# Reading an antibody interface, substitution by substitution

The target is the Actinomycetes UPF0102 protein DQ226_10695, or possibly one domain of it: MTGDEAVGGEAAGGGVDPRRRTGRLGEDHAAGLMKARGGVVISRNWRCRAGELDLVVLDAAGRLRFVEVRARTGTGFGTPAESVTPDKQRRLRRLAAHWLSENPGRWRQVCFDVVGVDLADPTRPRLELFEDVL

The starting binder is an antibody Fv: VH: QVQLVQSGAEVKKPGASVKVSCKASGYNSAYFELHWVRQAPGQGLEWMGYILPKYGSTKYNEKFKGKATMTSDTSASTAYMELSSLRSDDTAVYYCARPSLKHNSFAYWGQGTTVTVSS VL: DIVMTQSPSTLSASVGDRVTITCKASQSISFRLAWYQQKPGKAPKLLISDASTLQSGVPSRFSGSGSGTEFTLTISSLQPDDFATYFCQQRYVNTRTFGQGTKLEIK

Co-folded model of the target and the binder:
């Protein structure tokens, strides 16, 4: 085999799910925002048996941020209370605990964020940041 | 190090508009929310909304929708708040403010811009 | 909308007194409350974040407590420099709501 092309063709022709592309674009914008604010993206799309964490970021103030990304092509994102139910909050805390157990370090403070990304116009994305929602 | 410097006082007649500026320095201002807060004479503080300059994303207190328009010029590190169709009850001091990263509370304030609307 | 209600609206006290200002939220905001001091003609100054975290440069006679829906700001020994108006503010979501303010007058 003489390159990546020899690994086999991908079935990624014109069948790409728009929602998957929207989700990936939203995560790219959210990661870009965090980096531009002086953060370092530690993990992206981290998985365990209990679920997935979209972004884990060490911010410029030394806080470890667990970021949920909500990408849409419609209007509005609701409030954290409307978007993060008590069950979802408990799940996010469990996922963060799993991540911390697998990534030992001097994590002084943790917080949970939601980033809403409106991609109705992909050339003019709108972002709404809900910091420290839990 | 973080500084927010606002434009000077304005005196306007009813029906006019005014555009208040807030110039940011000491941080990467395009990627941080800049909030606007109103204080009418002898009154408390009212949150008006914010802009996230890089994305032009805004959120308004419903009370000020249609009255206030928040914009920015990222190349000048300057945010603007325009008030339209001024009335005498728009007379107030207008502040810009930025949350701190660590605590998400308004650690940084502009000096305020007095807008007086009188016949 | 989360409504923040302060009490009292006006408070008169003497130098050396212990004073307490209360702020109530219309729904739980957890610990996500800040306290500001404002002197006439000046921008507000952040005193306390996250209900109880004292900001750098703020005298230790200031303290905050509470969570959920009820919060207090306490000045343990009132000084002449503490004459001001005090505001609480919720920051639970990406919106903000200020209390109506408490004017602290020194007798």
């Amino acid at each position: 085999m003489t390159g990546d092309e020899a690994v086999g063709g991908e079935a990624a022709g014109g069948g790409v799910d728009p929602r998957r592309r929207t989700g990936r674009l939203g995560e790219d914008h959210a990661a870009g925002l965090m980096k531009a604010r002086g953060g370092v993206v530690i993990s992206r799309n981290w998985r365990c048996r209990a679920g997935e964490l979209d972004l884990v970021v060490l911010d410029a103030a030394g806080r470890l941020r667990f970021v949920e990304v909500r990408a849409r092509t419609g209007t509005g994102f609701g409030t954290p209370a409307e978007s993060v139910t008590p069950d979802k909050q408990r799940r996010l805390r469990r996922l963060a605990a799993h991540w911390l157990s697998e990534n030992p370090g001097r994590w002084r403070q943790v917080c949970f964020d939601v980033v809403g990304v409106d991609l109705a116009d992909p050339t003019r994305p709108r972002l709404e940041l809900f910091e420290d929602v839990l | 190090q973080v500084q927010l410097v606002q434009s000077g006082a304005e005196v306007k007649k009813p029906g006019a508009s005014v555009k208040v500026s807030c110039k940011a320095s000491g941080y990467n201002s395009a990627y941080f929310e800049l909030h606007w807060v109103r204080q009418a004479p002898g009154q408390g503080l009212e949150w008006m909304g914010y802009i996230l300059p890089k994305y032009g994303s805004t959120k308004y207190n419903e009370k000020f929708k249609g009255k206030a328009t928040m914009t920015s010029d990222t190349s000048a590190s300057t945010a603007y708040m325009e008030l339209s169709s001024l009335r005498s009850d728009d007379t107030a001091v207008y502040y810009c403010a930025r949350p701190s990263l660590k605590h998400n509370s308004f650690a940084y304030w502009g000096q305020g811009t007095t807008v007086t609307v009188s016949s | 909308d989360i409504v923040m209600t302060q009490s009292p609206s006006t408070l008169s006290a003497s130098v050396g007194d212990r004073v307490t200002i209360t702020c109530k939220a219309s729904q739980s905001i957890s610990f996500r409350l800040a306290w500001y001091q404002q002197k006439p003609g000046k921008a507000p100054k952040l005193l306390i974040s996250d209900a109880s975290t004292l900001q750098s440069g703020v005298p230790s006679r200031f303290s905050g407590s509470g969570s959920g829906t009820e919060f207090t700001l306490t000045i343990s020994s009132l000084q002449p420099d503490d004459f001001a108006t005090y505001f609480c503010q919720q920051r639970y979501v990406n919106t903000r709501t200020f209390g109506q303010g408490t004017k602290l007058e020194i007798k």

Numbering runs sequentially along each chain. Binder residues are marked VH or VL, and unmarked residues belong to the target. All structures and binding effects here are computed, and none has been checked by experiment.

The site centers on the target's C-terminal stretch, P125 to L134, including acidic E128, E131 and D132. CDR-H2 meets its beginning and VL its far end. CDR-H1 rests against a helix bearing L33, A36 and R37, while CDR-H3 reaches E131 and the segment from D59 to R63.

Each trial modifies the baseline, the best design so far, and is compared with it.

## Trial 1: VH N28T/S57L/L101W

What follows from a substitution in each VH CDR?

Result: Predicted affinity decreases sharply, and the starting design remains the baseline. VH N28 and VH S57 originally hydrogen-bond to the backbones of A36 and L127, respectively, while VH L101 lies against D59, A60 and A61. The variant cannot be placed reliably. Leucine lacks serine's hydrogen-bonding hydroxyl, but any of the substitutions could be responsible.

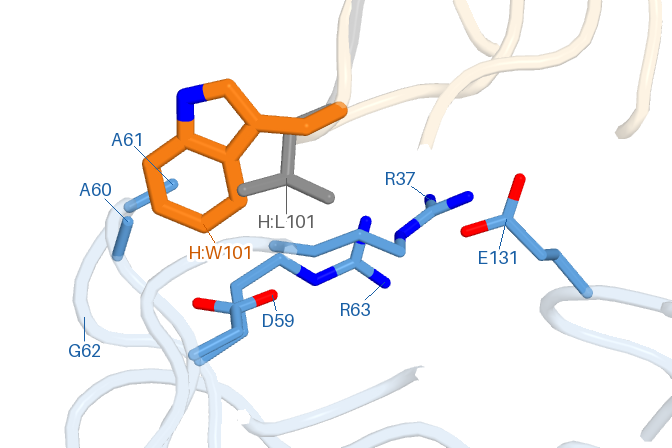
VH L101W is overlaid on the baseline pose near D59, A60 and A61, with the old side chain gray, the new one orange and target residues blue. Dashes in these pictures mark polar contacts in a single prediction; the discussion ignores those that don't recur across predictions.

## Trial 2: VL V93F

How does an aromatic ring fare in place of this CDR-L3 valine?

Result: It is predicted to boost binding and joins the baseline. Valine has no consistent contact, whereas phenylalanine reaches E82, F130 and V133, probably burying more nonpolar surface. Nearby, VL F31 settles against D132, and VL R32 loses its salt bridge to that residue.

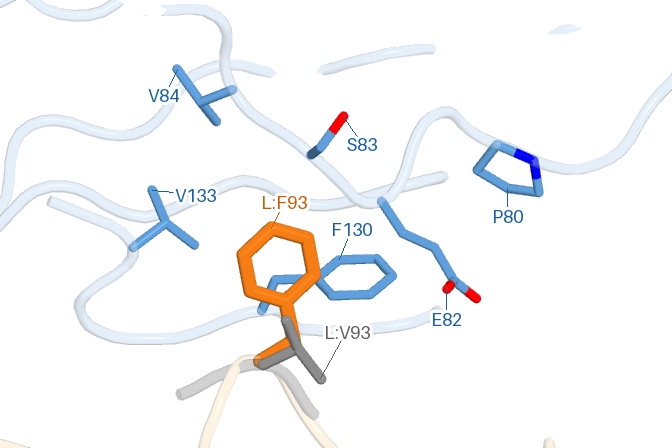
VL V93F is shown with E82, F130 and V133.

## Trial 3: VH K102T and VL R32L/F93I

What if two basic CDR residues become neutral and the new ring becomes isoleucine?

Result: The variant is far less likely to bind, by the model, and is dropped. In the baseline, VH K102 contacts A61 and makes a backbone hydrogen bond with R63, VL R32 bonds to the backbones of D132 and L134, and VL F93 covers its patch. With no dependable new pose, the cause stays unresolved.

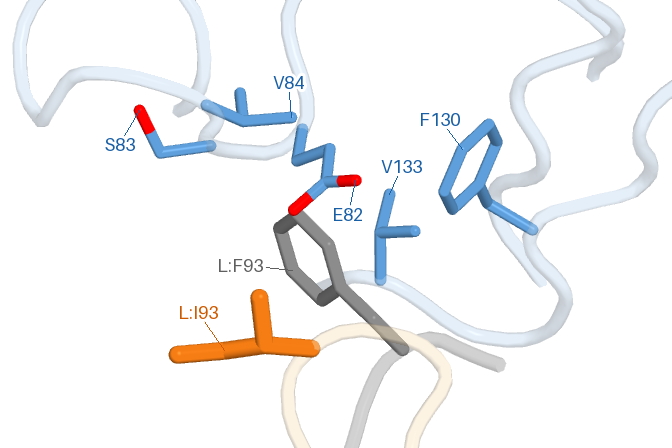
VL F93I is overlaid on the baseline pose beside E82, F130 and V133.

## Trial 4: VH L52W/K102W and VL N94H

What do rings in CDR-H2, CDR-H3 and CDR-L3 do together?

Result: They are expected to hurt greatly, so the baseline stands. Beforehand, VH L52 meets L127, VH K102 meets A61 and R63, and VL N94 hydrogen-bonds to E128 while touching F130. Crowding is plausible, but the variant's placement is too uncertain to show it.

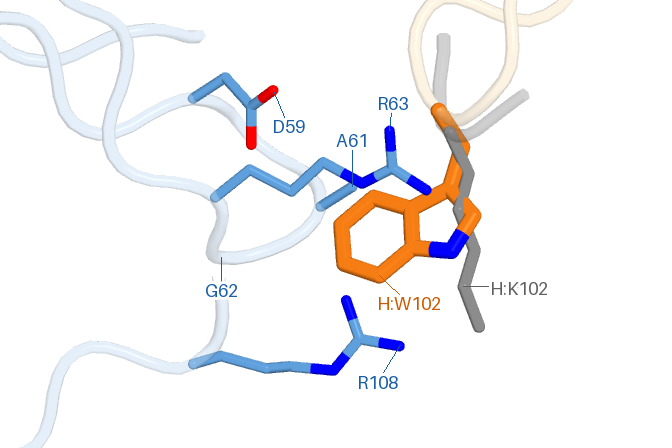
VH K102W is overlaid on the baseline pose near A61 and R63.

## Trial 5: VH E33F

What happens when this CDR-H1 glutamate becomes phenylalanine?

Result: Predicted affinity decreases steeply, and glutamate stays. VH E33 only grazes L129, yet the variant has no convincing pose. That faint contact does not explain the loss.

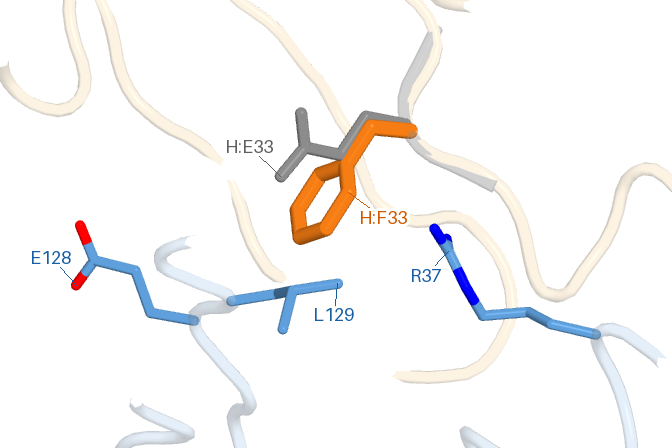
VH E33F is overlaid on the baseline pose near R37, E128 and L129.

## Trial 6: VH N104Y and VL Y92H/F93D

How does a CDR-H3 tyrosine combine with a more polar CDR-L3?

Result: The combination is predicted to diminish binding severely and is discarded. VH N104 only brushes E131, and VL Y92 has no stable partner. Aspartate at VL 93 would trade nonpolar contact for a negative charge near E82. That is a possible cause, although it is not isolated and no reliable pose emerges.

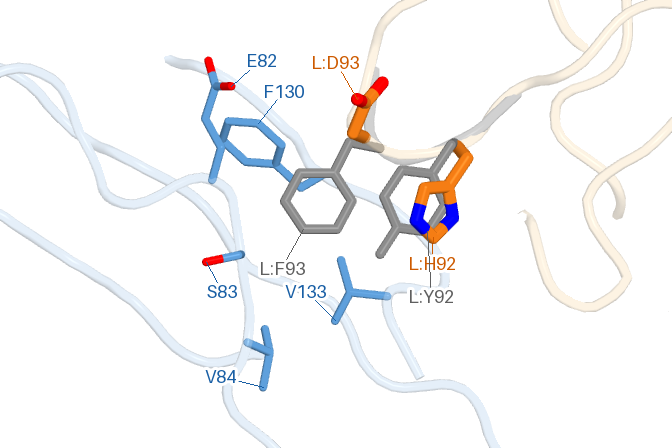
VL Y92H/F93D is overlaid on the baseline pose near E82, F130 and V133.

## Trial 7: VH K102W/H103W and VL N94W

What is the effect of tryptophans across CDR-H3 and CDR-L3?

Result: Binding becomes much less likely, by the model, and the baseline is unchanged. VH H103 only skims R63, but VH K102 engages A61 and R63, and VL N94 engages E128 and F130. The rings may be too bulky, though no trustworthy pose confirms this. VH K102W recurs from trial 4, again in company, so its share is unknown.

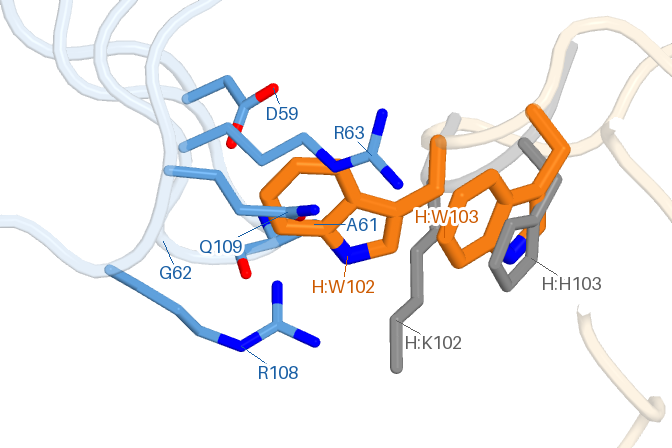
VH K102W/H103W is overlaid on the baseline pose near A61, R63 and R108.

## Trial 8: VL R32L

What does this CDR-L1 substitution from trial 3 do alone?

Result: It is expected to hurt badly, so arginine is kept. Leucine's side chain cannot reproduce arginine's hydrogen bonds to the backbones of D132 and L134. The variant has no clear placement, suggesting that arginine helps anchor the target's acidic tail.

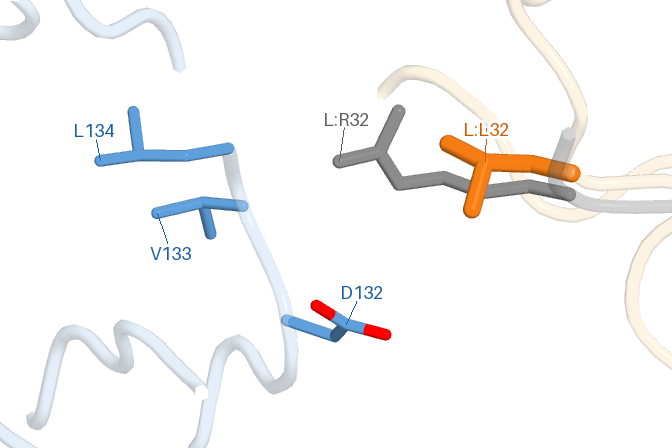
VL R32L is overlaid on the baseline pose beside D132, V133 and L134.

## Trial 9: VL F93R

How does arginine compare with the CDR-L3 phenylalanine?

Result: Predicted affinity decreases greatly, and phenylalanine remains. Close contact with E82, F130 and V133 gives way to glancing contact with E131 and V133. Hydrogen bonds from VH N28 to A36 and VH Y55 to R126 also vanish. Despite its acidic neighbors, this patch appears to prefer a large nonpolar group.

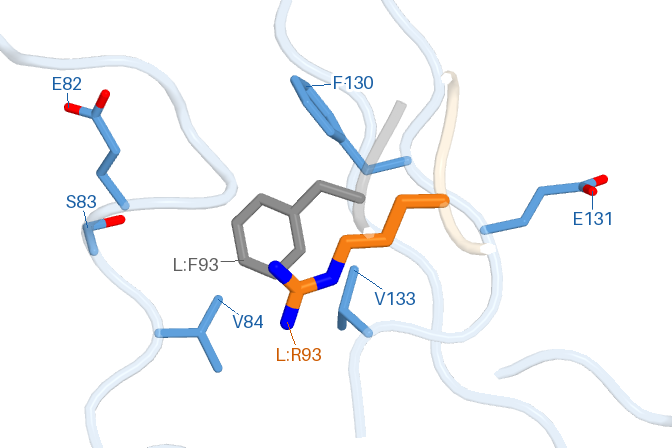
VL F93R is shown with E82, F130, E131 and V133.

## Trial 10: VH P99K/N104R and VL F31K

What comes of adding positive charge to CDR-H3 and CDR-L1?

Result: The set is predicted to boost binding and becomes the baseline. VH K99 forms a salt bridge with E131, where proline had no lasting contact. VH R104 lies against E131, which asparagine only brushed, and bridges to D132. Salt bridges also appear from VH E33 to R37 and from VL R32 to D132.

Against this, VL K31 gives up phenylalanine's contact with D132, VL F93 leaves F130, and the new VH charges approach basic R37, R63 and R65. The charge pairing seems to outweigh these costs, though this trial credits no single substitution.

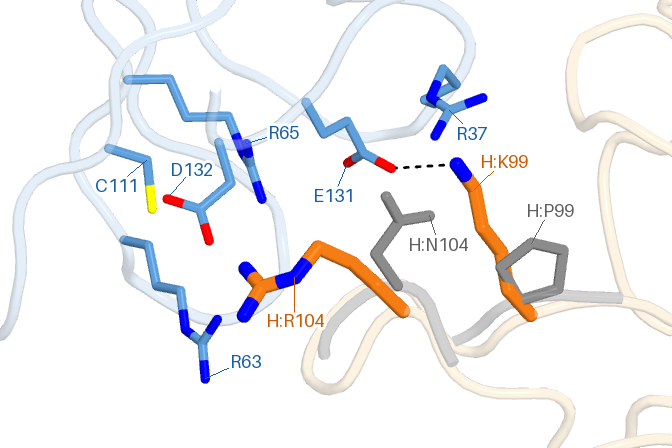
VH P99K/N104R is shown with R37, R63, R65, E131 and D132.

## Trial 11: VH H103S

What does a smaller side chain do at this CDR-H3 position?

Result: Predicted affinity increases, and serine is carried forward. Neither residue touches the target consistently, and some contacts elsewhere disappear, including that of VH K102 with A61. The contacts leave the gain unexplained.

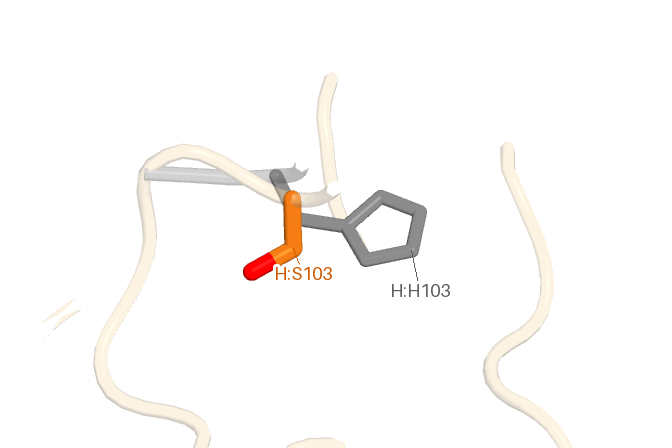
VH H103S is shown with no target residue close enough to draw.

## Trial 12: VH E33A

What if the CDR-H1 glutamate is trimmed to alanine?

Result: The model makes binding far less likely, and glutamate is retained. VH E33 now forms a salt bridge with R37, which alanine cannot, and no reliable pose is found. Because phenylalanine fares poorly even before that bridge appears, glutamate may also support the binder's own loop arrangement.

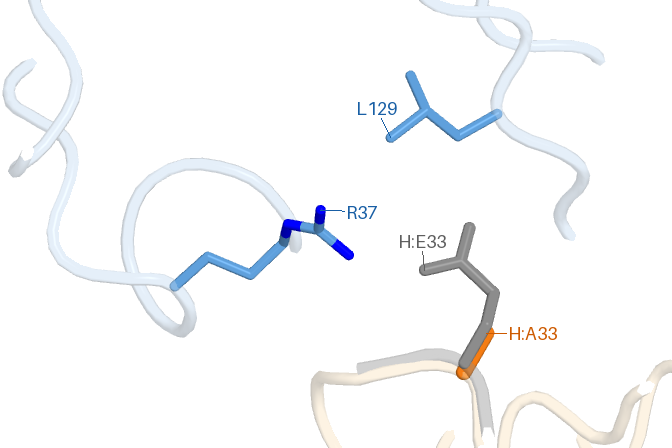
VH E33A is overlaid on the baseline pose near R37 and L129.

## Trial 13: VH R104K

Does it matter which basic residue occupies this CDR-H3 position?

Result: Lysine is expected to hurt, so arginine stays. The D132 salt bridge survives, but close packing with R63, E131 and D132 is lost. Arginine's broad, flat end probably contributes shape as well as charge.

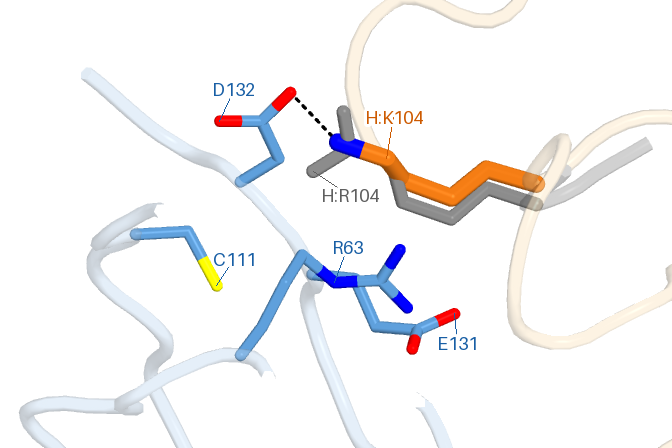
VH R104K is shown with R63, E131 and D132.

## Trial 14: VH K99G

What happens when this CDR-H3 side chain is removed?

Result: Glycine is predicted to diminish binding and is not adopted. The E131 salt bridge disappears, as do contacts from VH N28 to A36 and VH L52 to L127. This supports a role for lysine's charge, although added loop flexibility could also matter.

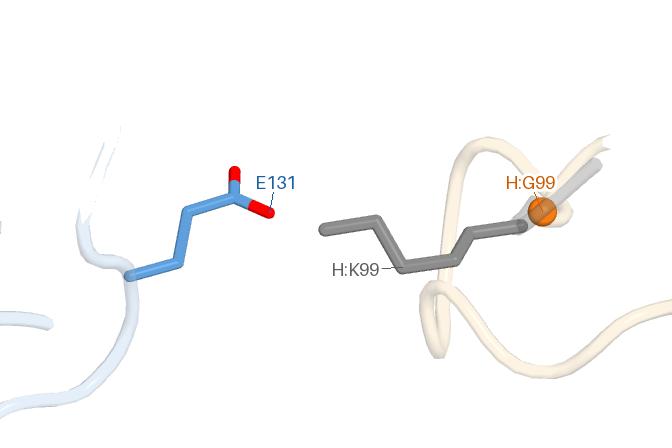
VH K99G is shown with E131.

## Trial 15: VH T58Y

How does tyrosine fare in place of this CDR-H2 threonine?

Result: Predicted affinity decreases, and the baseline holds. Threonine has no regular target contact, and tyrosine merely grazes R126. VH Y50 gains a hydrogen bond to E128, but VH N28 loses its bond to A36 and VH R104 its contact with E131, perhaps an unfavorable trade.

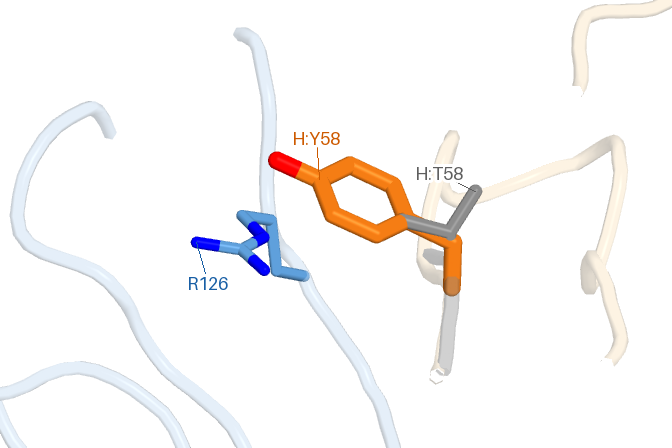
VH T58Y is shown with R126.

## The final design and what the target wants

The best design carries VH P99K/H103S/N104R and VL F31K/V93F. It has a confidently modeled interface and is predicted to be far more likely to bind than the start.

Its sequence is: VH: QVQLVQSGAEVKKPGASVKVSCKASGYNSAYFELHWVRQAPGQGLEWMGYILPKYGSTKYNEKFKGKATMTSDTSASTAYMELSSLRSDDTAVYYCARKSLKSRSFAYWGQGTTVTVSS VL: DIVMTQSPSTLSASVGDRVTITCKASQSISKRLAWYQQKPGKAPKLLISDASTLQSGVPSRFSGSGSGTEFTLTISSLQPDDFATYFCQQRYFNTRTFGQGTKLEIK

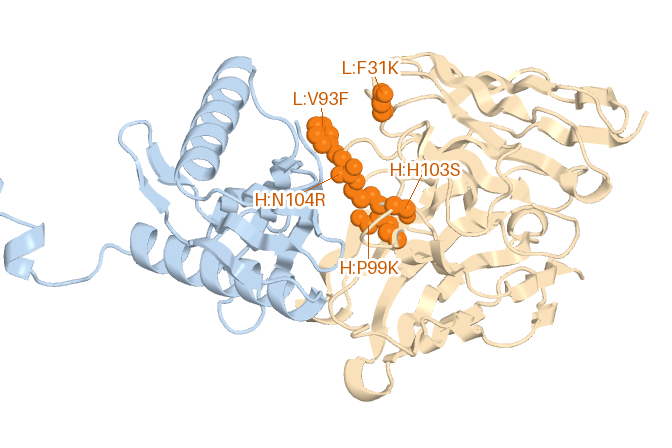
The final complex shows the target in pale blue, the binder in pale orange and the side chains that differ from the start as orange spheres.

The predictions favor basic side chains facing the acidic C-terminal stretch: VH K99 at E131, and VH R104 and VL R32 at D132, with arginine preferred to lysine at VH 104. They also favor glutamate at VH 33 opposite R37, phenylalanine at VL 93 against E82, S83 and V133, and, for unclear reasons, serine over histidine at VH 103.

Other modeled supports are never varied: VL R91 pairs with D132, VH K59 pairs with E128, and aromatic VH Y31, VH F32 and VH Y55 lie against the helix or P125 and L127.

The model argues against removing the charges at VH 33, VH 99 or VL 32, placing charge at VL 93, or putting tyrosine at VH 58. Every combination introducing tryptophan also fares poorly, though individual blame is unresolved.